User: The target is a DinB family protein from Flavobacterium.

Target sequence: MHTLASQLIAEITAFERQFHEGHISGFEVKSGESIWSKKEILGHLIDSARYNLERFTEIQYAENPYTVRQYNQDKQVKANQYQQRESSELLLLWSALNRQIAFIMQCQTTETLALPLLLPDGTTSDLRFLMTDYIHHIQHHLIEIRK

Starting nanobody, numbered sequentially along the chain: QVQLVESGGGLVQAGDSLRLSCAASGRTLRTYASGWFRQALGKEREFVAVIISSNGDEYYTDSVKGRFTISRDNAKNTVYLQMNSLKPEDTAVYYCARSYSFLSTDPSSINSYDYWGQGTQVTVSS

The two are predicted to dock like this:
Amino acid sequence: MHTLASQLIAEITAFERQFHEGHISGFEVKSGESIWSKKEILGHLIDSARYNLERFTEIQYAENPYTVRQYNQDKQVKANQYQQRESSELLLLWSALNRQIAFIMQCQTTETLALPLLLPDGTTSDLRFLMTDYIHHIQHHLIEIRK
Amino acid sequence: QVQLVESGGGLVQAGDSLRLSCAASGRTLRTYASGWFRQALGKEREFVAVIISSNGDEYYTDSVKGRFTISRDNAKNTVYLQMNSLKPEDTAVYYCARSYSFLSTDPSSINSYDYWGQGTQVTVSS
Repeated sequence: MHTLASQLIAEITAFERQFHEGHISGFEVKSGESIWSKKEILGHLIDSARYNLERFTEIQYAENPYTVRQYNQDKQVKANQYQQRESSELLLLWSALNRQIAFIMQCQTTETLALPLLLPDGTTSDLRFLMTDYIHHIQHHLIEIRK
Repeated sequence: QVQLVESGGGLVQAGDSLRLSCAASGRTLRTYASGWFRQALGKEREFVAVIISSNGDEYYTDSVKGRFTISRDNAKNTVYLQMNSLKPEDTAVYYCARSYSFLSTDPSSINSYDYWGQGTQVTVSS
């Protein structure tokens, strides 16, 4: 699991640098009312961090197997008003949440990574899959922001 | 990296049928949902149909219910859209999309999809 935590830290550090150097074009541009701006994509990543931090911690003491909580991503982004927030504050929040997630990832053992869970579609999986999927989700959206 | 390639578009007359295909290649992460969207000239891209990978549940926009059917062939990593009783209103560029996220409860939302194809034109003449 140290590899996944190191990957997450590397993603945080690289994006912070790119953001501070002003290398993200069109960050606040919306191409349609129902389509997220890059800023709203970052907001979605904040929402994802909040929910997954909860999932990664709750699984360690919940009834076995852990049921993964769902949320409505469009309603979350709308309710949080990310397009109107200061961009530097969004970056700070996203970074802090993910640094805590990286620490939780480093704390996992072979046994805790095998903790079983139920995905929203009723299939079974484990904490290792959920943490791996989380990093993939971040990587995908950061690619979209960098375009 | 996942690449999605649509095929099967073309020019047809009202009442005809077409079958669109969407082949996926590249990294084989677990797919949550496979969908079809369309974009008519001068309009925003809109949801058409989705199939949920784990249980096969299908959802359709109202204007295509009973006429369009989404299906999949997991062995070929391909998703299909069978379009029957086509109408001039169905004229659009059709895009396939895939979601790898378990975070959203709305598979009809354009923001739920991570990968998109290049699109295939469907034109229905009256």

All structures and binding outcomes here are computed, not measured.

Should S109Y go into affinity maturation?

Expert: No, it is predicted to undermine binding severely. The binder's S109, in CDR3, hydrogen-bonds to target D74. With tyrosine the complex cannot be modelled reliably; the ring may be too bulky for this polar contact.

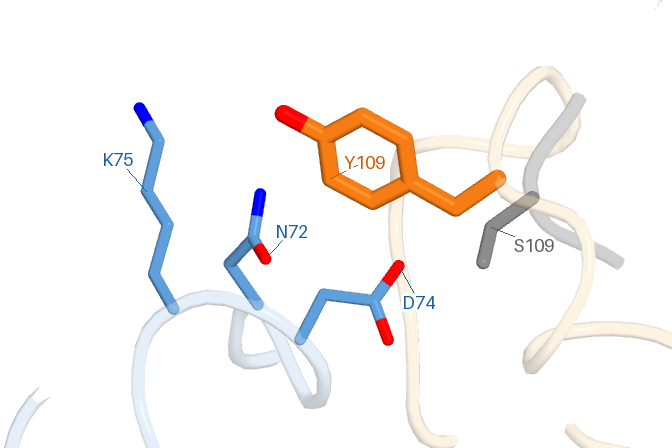
S109Y near target N72, D74 and K75, with the old side chain gray, the new one orange and target residues blue. Here and below, any dashes link polar atoms that lie close in one sampled model; the text follows the consensus of the predictions, so the two can differ.

User: Does N111V bind worse than the parent sequence?

Expert: Yes, it is predicted to be far worse. In CDR3, N111 packs against target W36 and hydrogen-bonds with S34, Q73 and D74. The variant has no dependable binding mode, plausibly because valine's side chain cannot form hydrogen bonds.

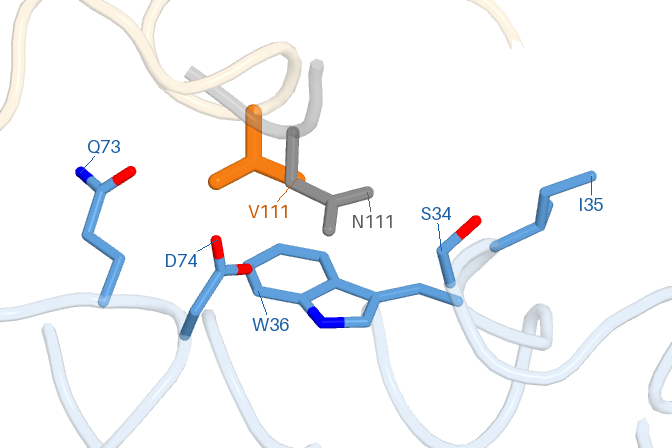
N111V near target S34, W36, Q73 and D74.

User: Would dropping R30S+S104N mean missing a better binder?

Expert: No, predicted binding declines. R30 in CDR1 hydrogen-bonds to target T123 and rests on F129, while S104 in CDR3 touches target Q73. The variant's placement is uncertain, and neither replacement can be blamed individually.

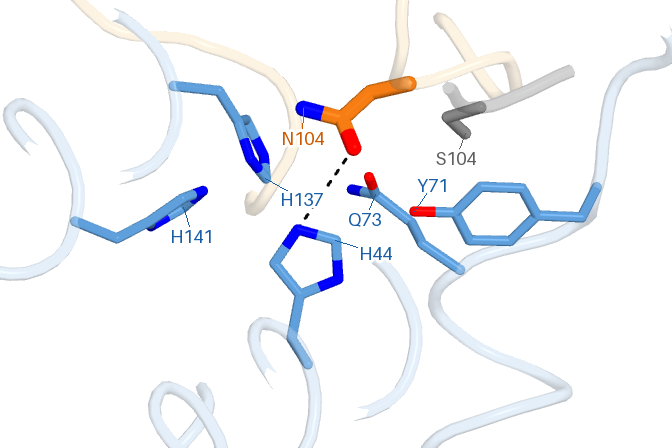
S104N near target Y71, Q73 and H137.

User: Is Y115L worth including?

Expert: It is optional; predicted binding is essentially unchanged. Y115 in CDR3 only grazes target H140, and leucine makes no lasting contact. Binder D114 loses its backbone hydrogen bond to H140, while binder L103 and T105 gain contacts with target L130 and Y71, respectively.

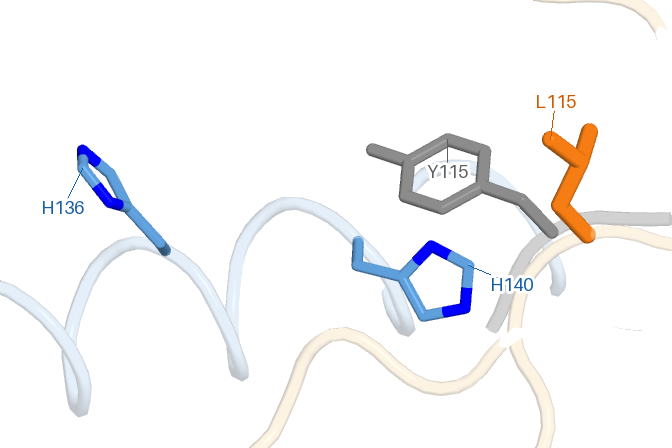
Y115L near target H136 and H140.

User: Is S101A+F102R weaker than the parent sequence?

Expert: No, it is predicted to be equivalent. In CDR3, F102 lies against target L119, P120 and F129, whereas arginine keeps only F129. S101 has no stable partner, and alanine just brushes target H137. A new hydrogen bond from binder Y32 to target Q70 may offset the lost packing.

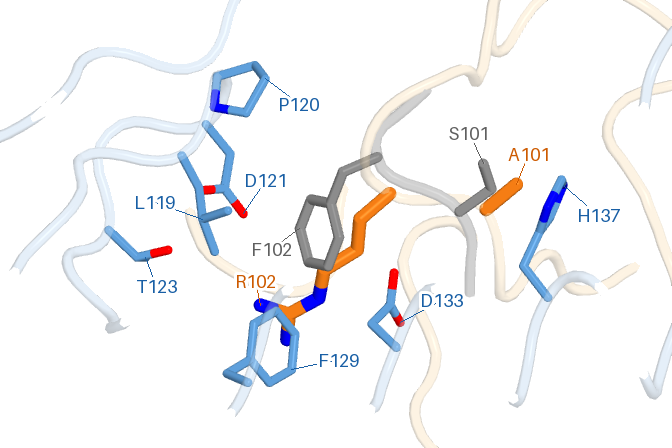
S101A+F102R near target L119, P120, F129 and H137.

User: I'm tempted to drop L29S+T105D. Would I lose a better binder?

Expert: No, expected binding is about the same. CDR1 position 29 stays unengaged. In CDR3, T105 packs on target Q70 and pairs backbones with Y71. Aspartate keeps Q70 and trades that pairing for packing and a hydrogen bond with N72, perhaps an even exchange. Binder F102 also slips off target F129.

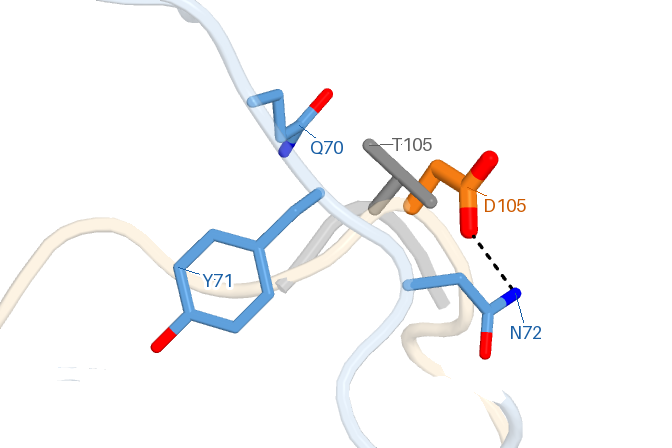
T105D near target Q70, Y71 and N72.

User: Should S104Y go forward?

Expert: It is optional, with little predicted effect on binding. Serine packs only on target Q73. Tyrosine adds packing on H44 and Y71, hydrogen bonds to H44 and H137, and a backbone bond to Q70. These extra contacts do not explain the flat outcome.

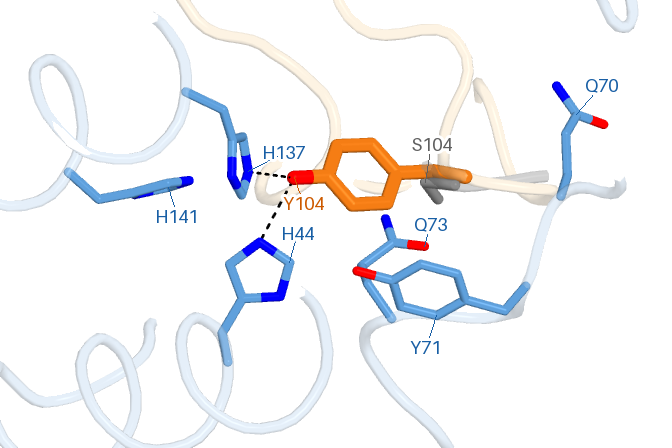
S104Y near target H44, Q70, Y71, Q73 and H137.

User: Does R27K+Y115Q bind less well than the parent sequence?

Expert: No, the predictions are comparable. Neither residue at CDR1 position 27 engages the target. Glutamine, like leucine, gives up Y115's faint contact with target H140, and binder D114 again loses its backbone bond there. Both contacts appear dispensable.

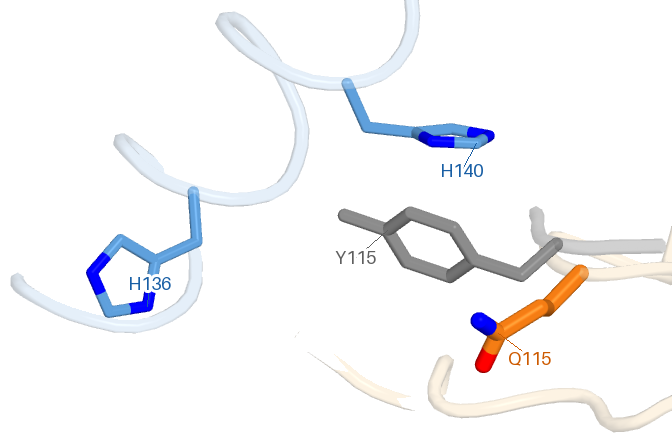
Y115Q near target H136 and H140.

User: If I skip F102L, do I miss an improvement?

Expert: No, modelled binding stays level. Leucine retains packing on target L119 and F129 but loses P120, suggesting that this hydrophobic patch does not require an aromatic ring.

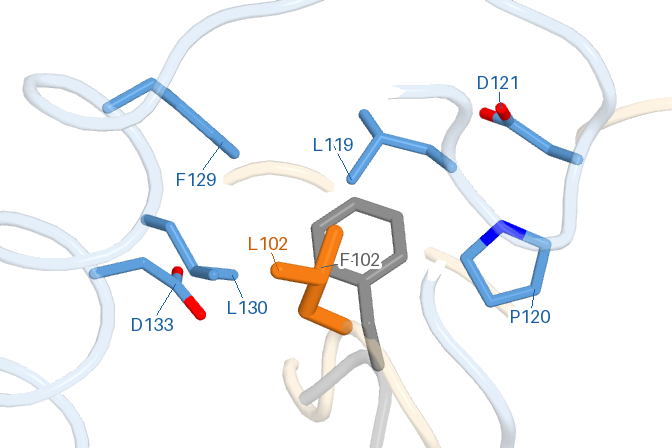
F102L near target L119, P120 and F129.

User: Should L103Y+S104N enter affinity maturation?

Expert: Yes, it is predicted to boost binding greatly, and it becomes the parent sequence. In CDR3, L103 packs on target R55. Tyrosine instead lies against V68, P120 and L130 and hydrogen-bonds to D133, preserving the backbone pairing with Y71. A ring tipped with a hydroxyl plausibly suits this hydrophobic surface beside an acid.

N104 keeps serine's packing on target Q73 and adds hydrogen bonds to Q73's backbone and, through its own backbone, to Q70. Binder R30 also gains a salt bridge to target D121. Neither replacement appears alone, so they share the credit.

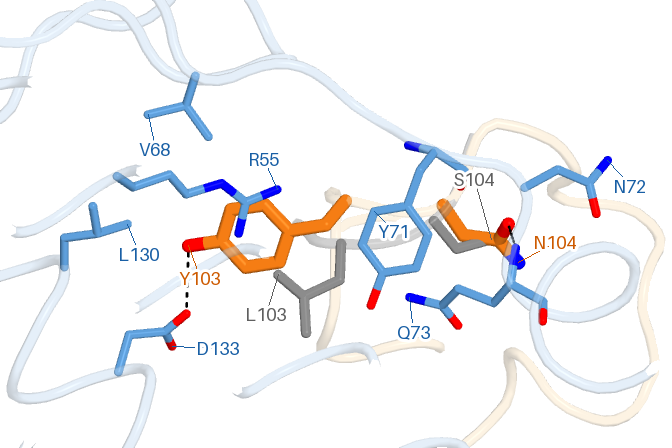
L103Y+S104N near target R55, V68, Y71, Q73, L130 and D133.

User: Is Y100H+T105M worse than this parent sequence?

Expert: Yes, predicted binding is weaker. CDR3 position 100 has no persistent contact either way. T105 here packs on target Q70 and Y71 and hydrogen-bonds to the backbones of Y71 and N72; methionine keeps only the Q70 packing. Binder Y103 also loses target V68 and its pairing with Y71. Methionine may unsettle the loop, though histidine could contribute.

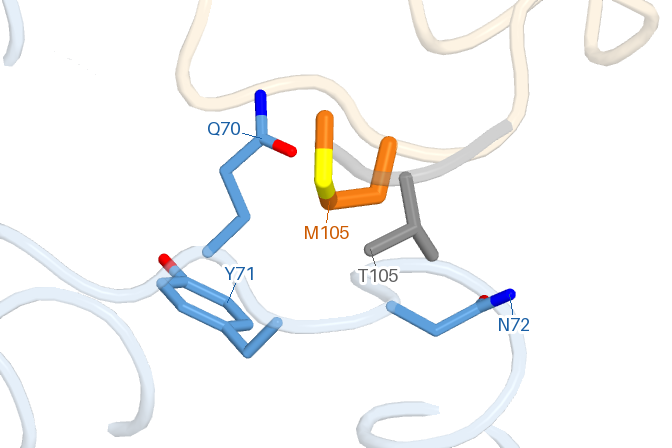
T105M near target Q70, Y71 and N72.

User: Would leaving out S109T+N111M cost me a better binder?

Expert: No, predicted binding falls sharply. Binder S109 and N111 both hydrogen-bond to target D74, and N111 also bonds to the backbones of S34 and W36. No trustworthy arrangement emerges for the variant. As in the earlier rounds at these positions, this polar network seems intolerant of change, although the pair's effects cannot be separated.

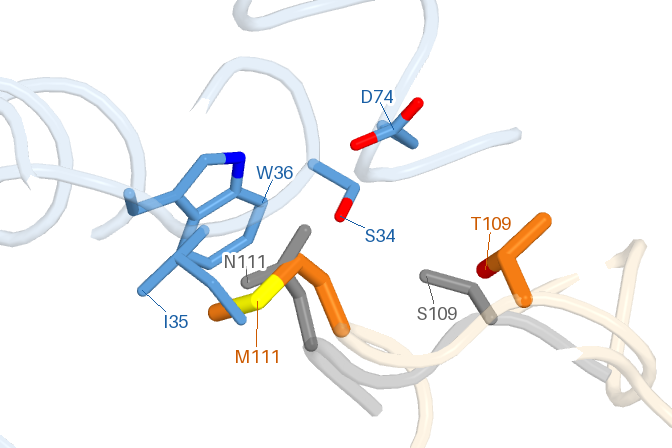
S109T+N111M near target S34, W36 and D74.

User: Does F102M deserve a place?

Expert: Yes, it is predicted to strengthen binding and joins the parent sequence. Methionine keeps phenylalanine's backbone bond to target Q70 and its packing on L119 and P120, while exchanging F129 for D121. Binder R30 loses its hydrogen bond to target T123. A flexible hydrophobic chain may fit better beside the new Y103, though the contacts alone do not establish why.

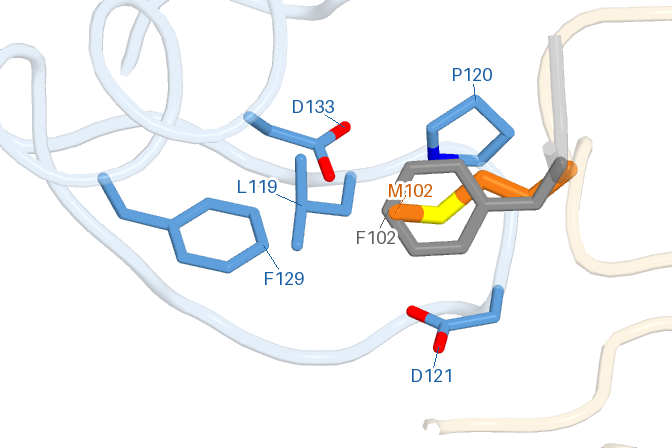
F102M near target L119, P120, D121 and F129.

User: Is Y32R+T105I a poorer binder than the parent sequence?

Expert: Yes, far poorer in the predictions. In CDR1, Y32 skims target Q70, while arginine skims D121 and F129. Isoleucine packs along target Q70, Y71 and N72 but loses threonine's hydrogen bonds. New bonds from binder Y100 to the backbones of target H136 and H137 apparently fail to compensate. The aspartate and methionine variants also fit a preference for polarity at 105, but R32 may share the blame.

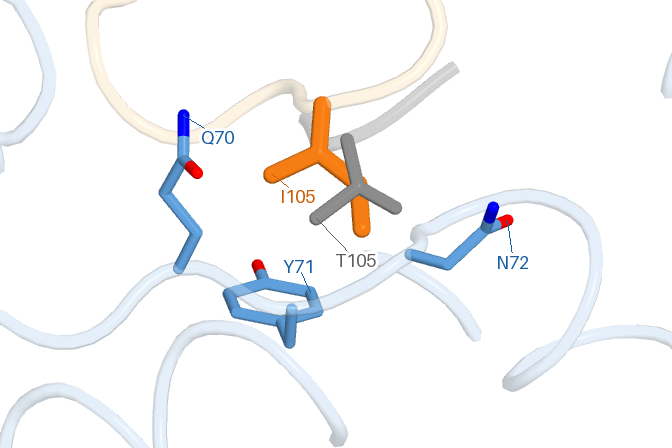
T105I near target Q70, Y71 and N72.

User: I'm tempted to drop L29Y+Y100W. Would I miss a better binder?

Expert: Yes, keep it; predicted binding improves, making it the parent sequence. Neither L29 nor Y100 holds a steady contact. Y29 hydrogen-bonds to target D133 and packs on D133 and H136, while W100 rests against H136 and H137. Binder R30 also gains a salt bridge to D133. Large aromatic rings probably help by reaching this helical surface, though neither replacement is isolated.

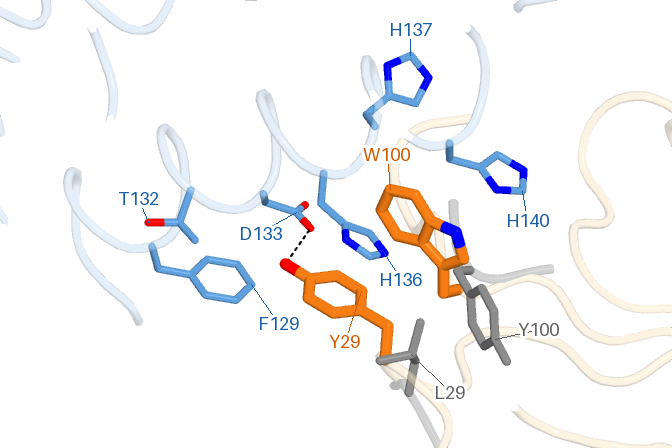
L29Y+Y100W near target D133, H136 and H137.

User: Which design comes out best, and what does this target want?

Expert: The best carries L29Y+Y100W+F102M+L103Y+S104N. It has a confidently modelled interface and is predicted to bind far better than the starting nanobody.

Final sequence: QVQLVESGGGLVQAGDSLRLSCAASGRTYRTYASGWFRQALGKEREFVAVIISSNGDEYYTDSVKGRFTISRDNAKNTVYLQMNSLKPEDTAVYYCARSWSMYNTDPSSINSYDYWGQGTQVTVSS

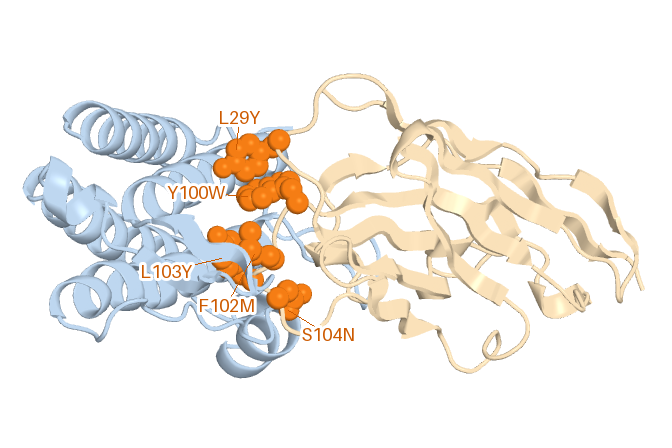
The final complex, with the target pale blue, the binder pale orange and side chains that differ from the start as orange spheres.

The predictions favor an interface carried mainly by CDR3. Its small polar S109 and N111 hold target D74, with N111 also gripping the backbone around W36. Binder Y103, N104 and T105 follow target Q70 through Q73, favoring a hydroxyl-bearing ring that reaches D133, followed by compact hydrogen-bonding side chains. Position 102 tolerates several residues, with flexible methionine favored against target L119 and P120. Aromatic Y29 and W100 together cover the helix around target H136, while positively charged R30 pairs with D133.

Binder positions 27 and 115 appear permissive. The predictions argue against added bulk at 109 and nonpolar side chains at 111 and, less certainly because those replacements come paired with others, against hydrophobic residues at 105 or removing R30.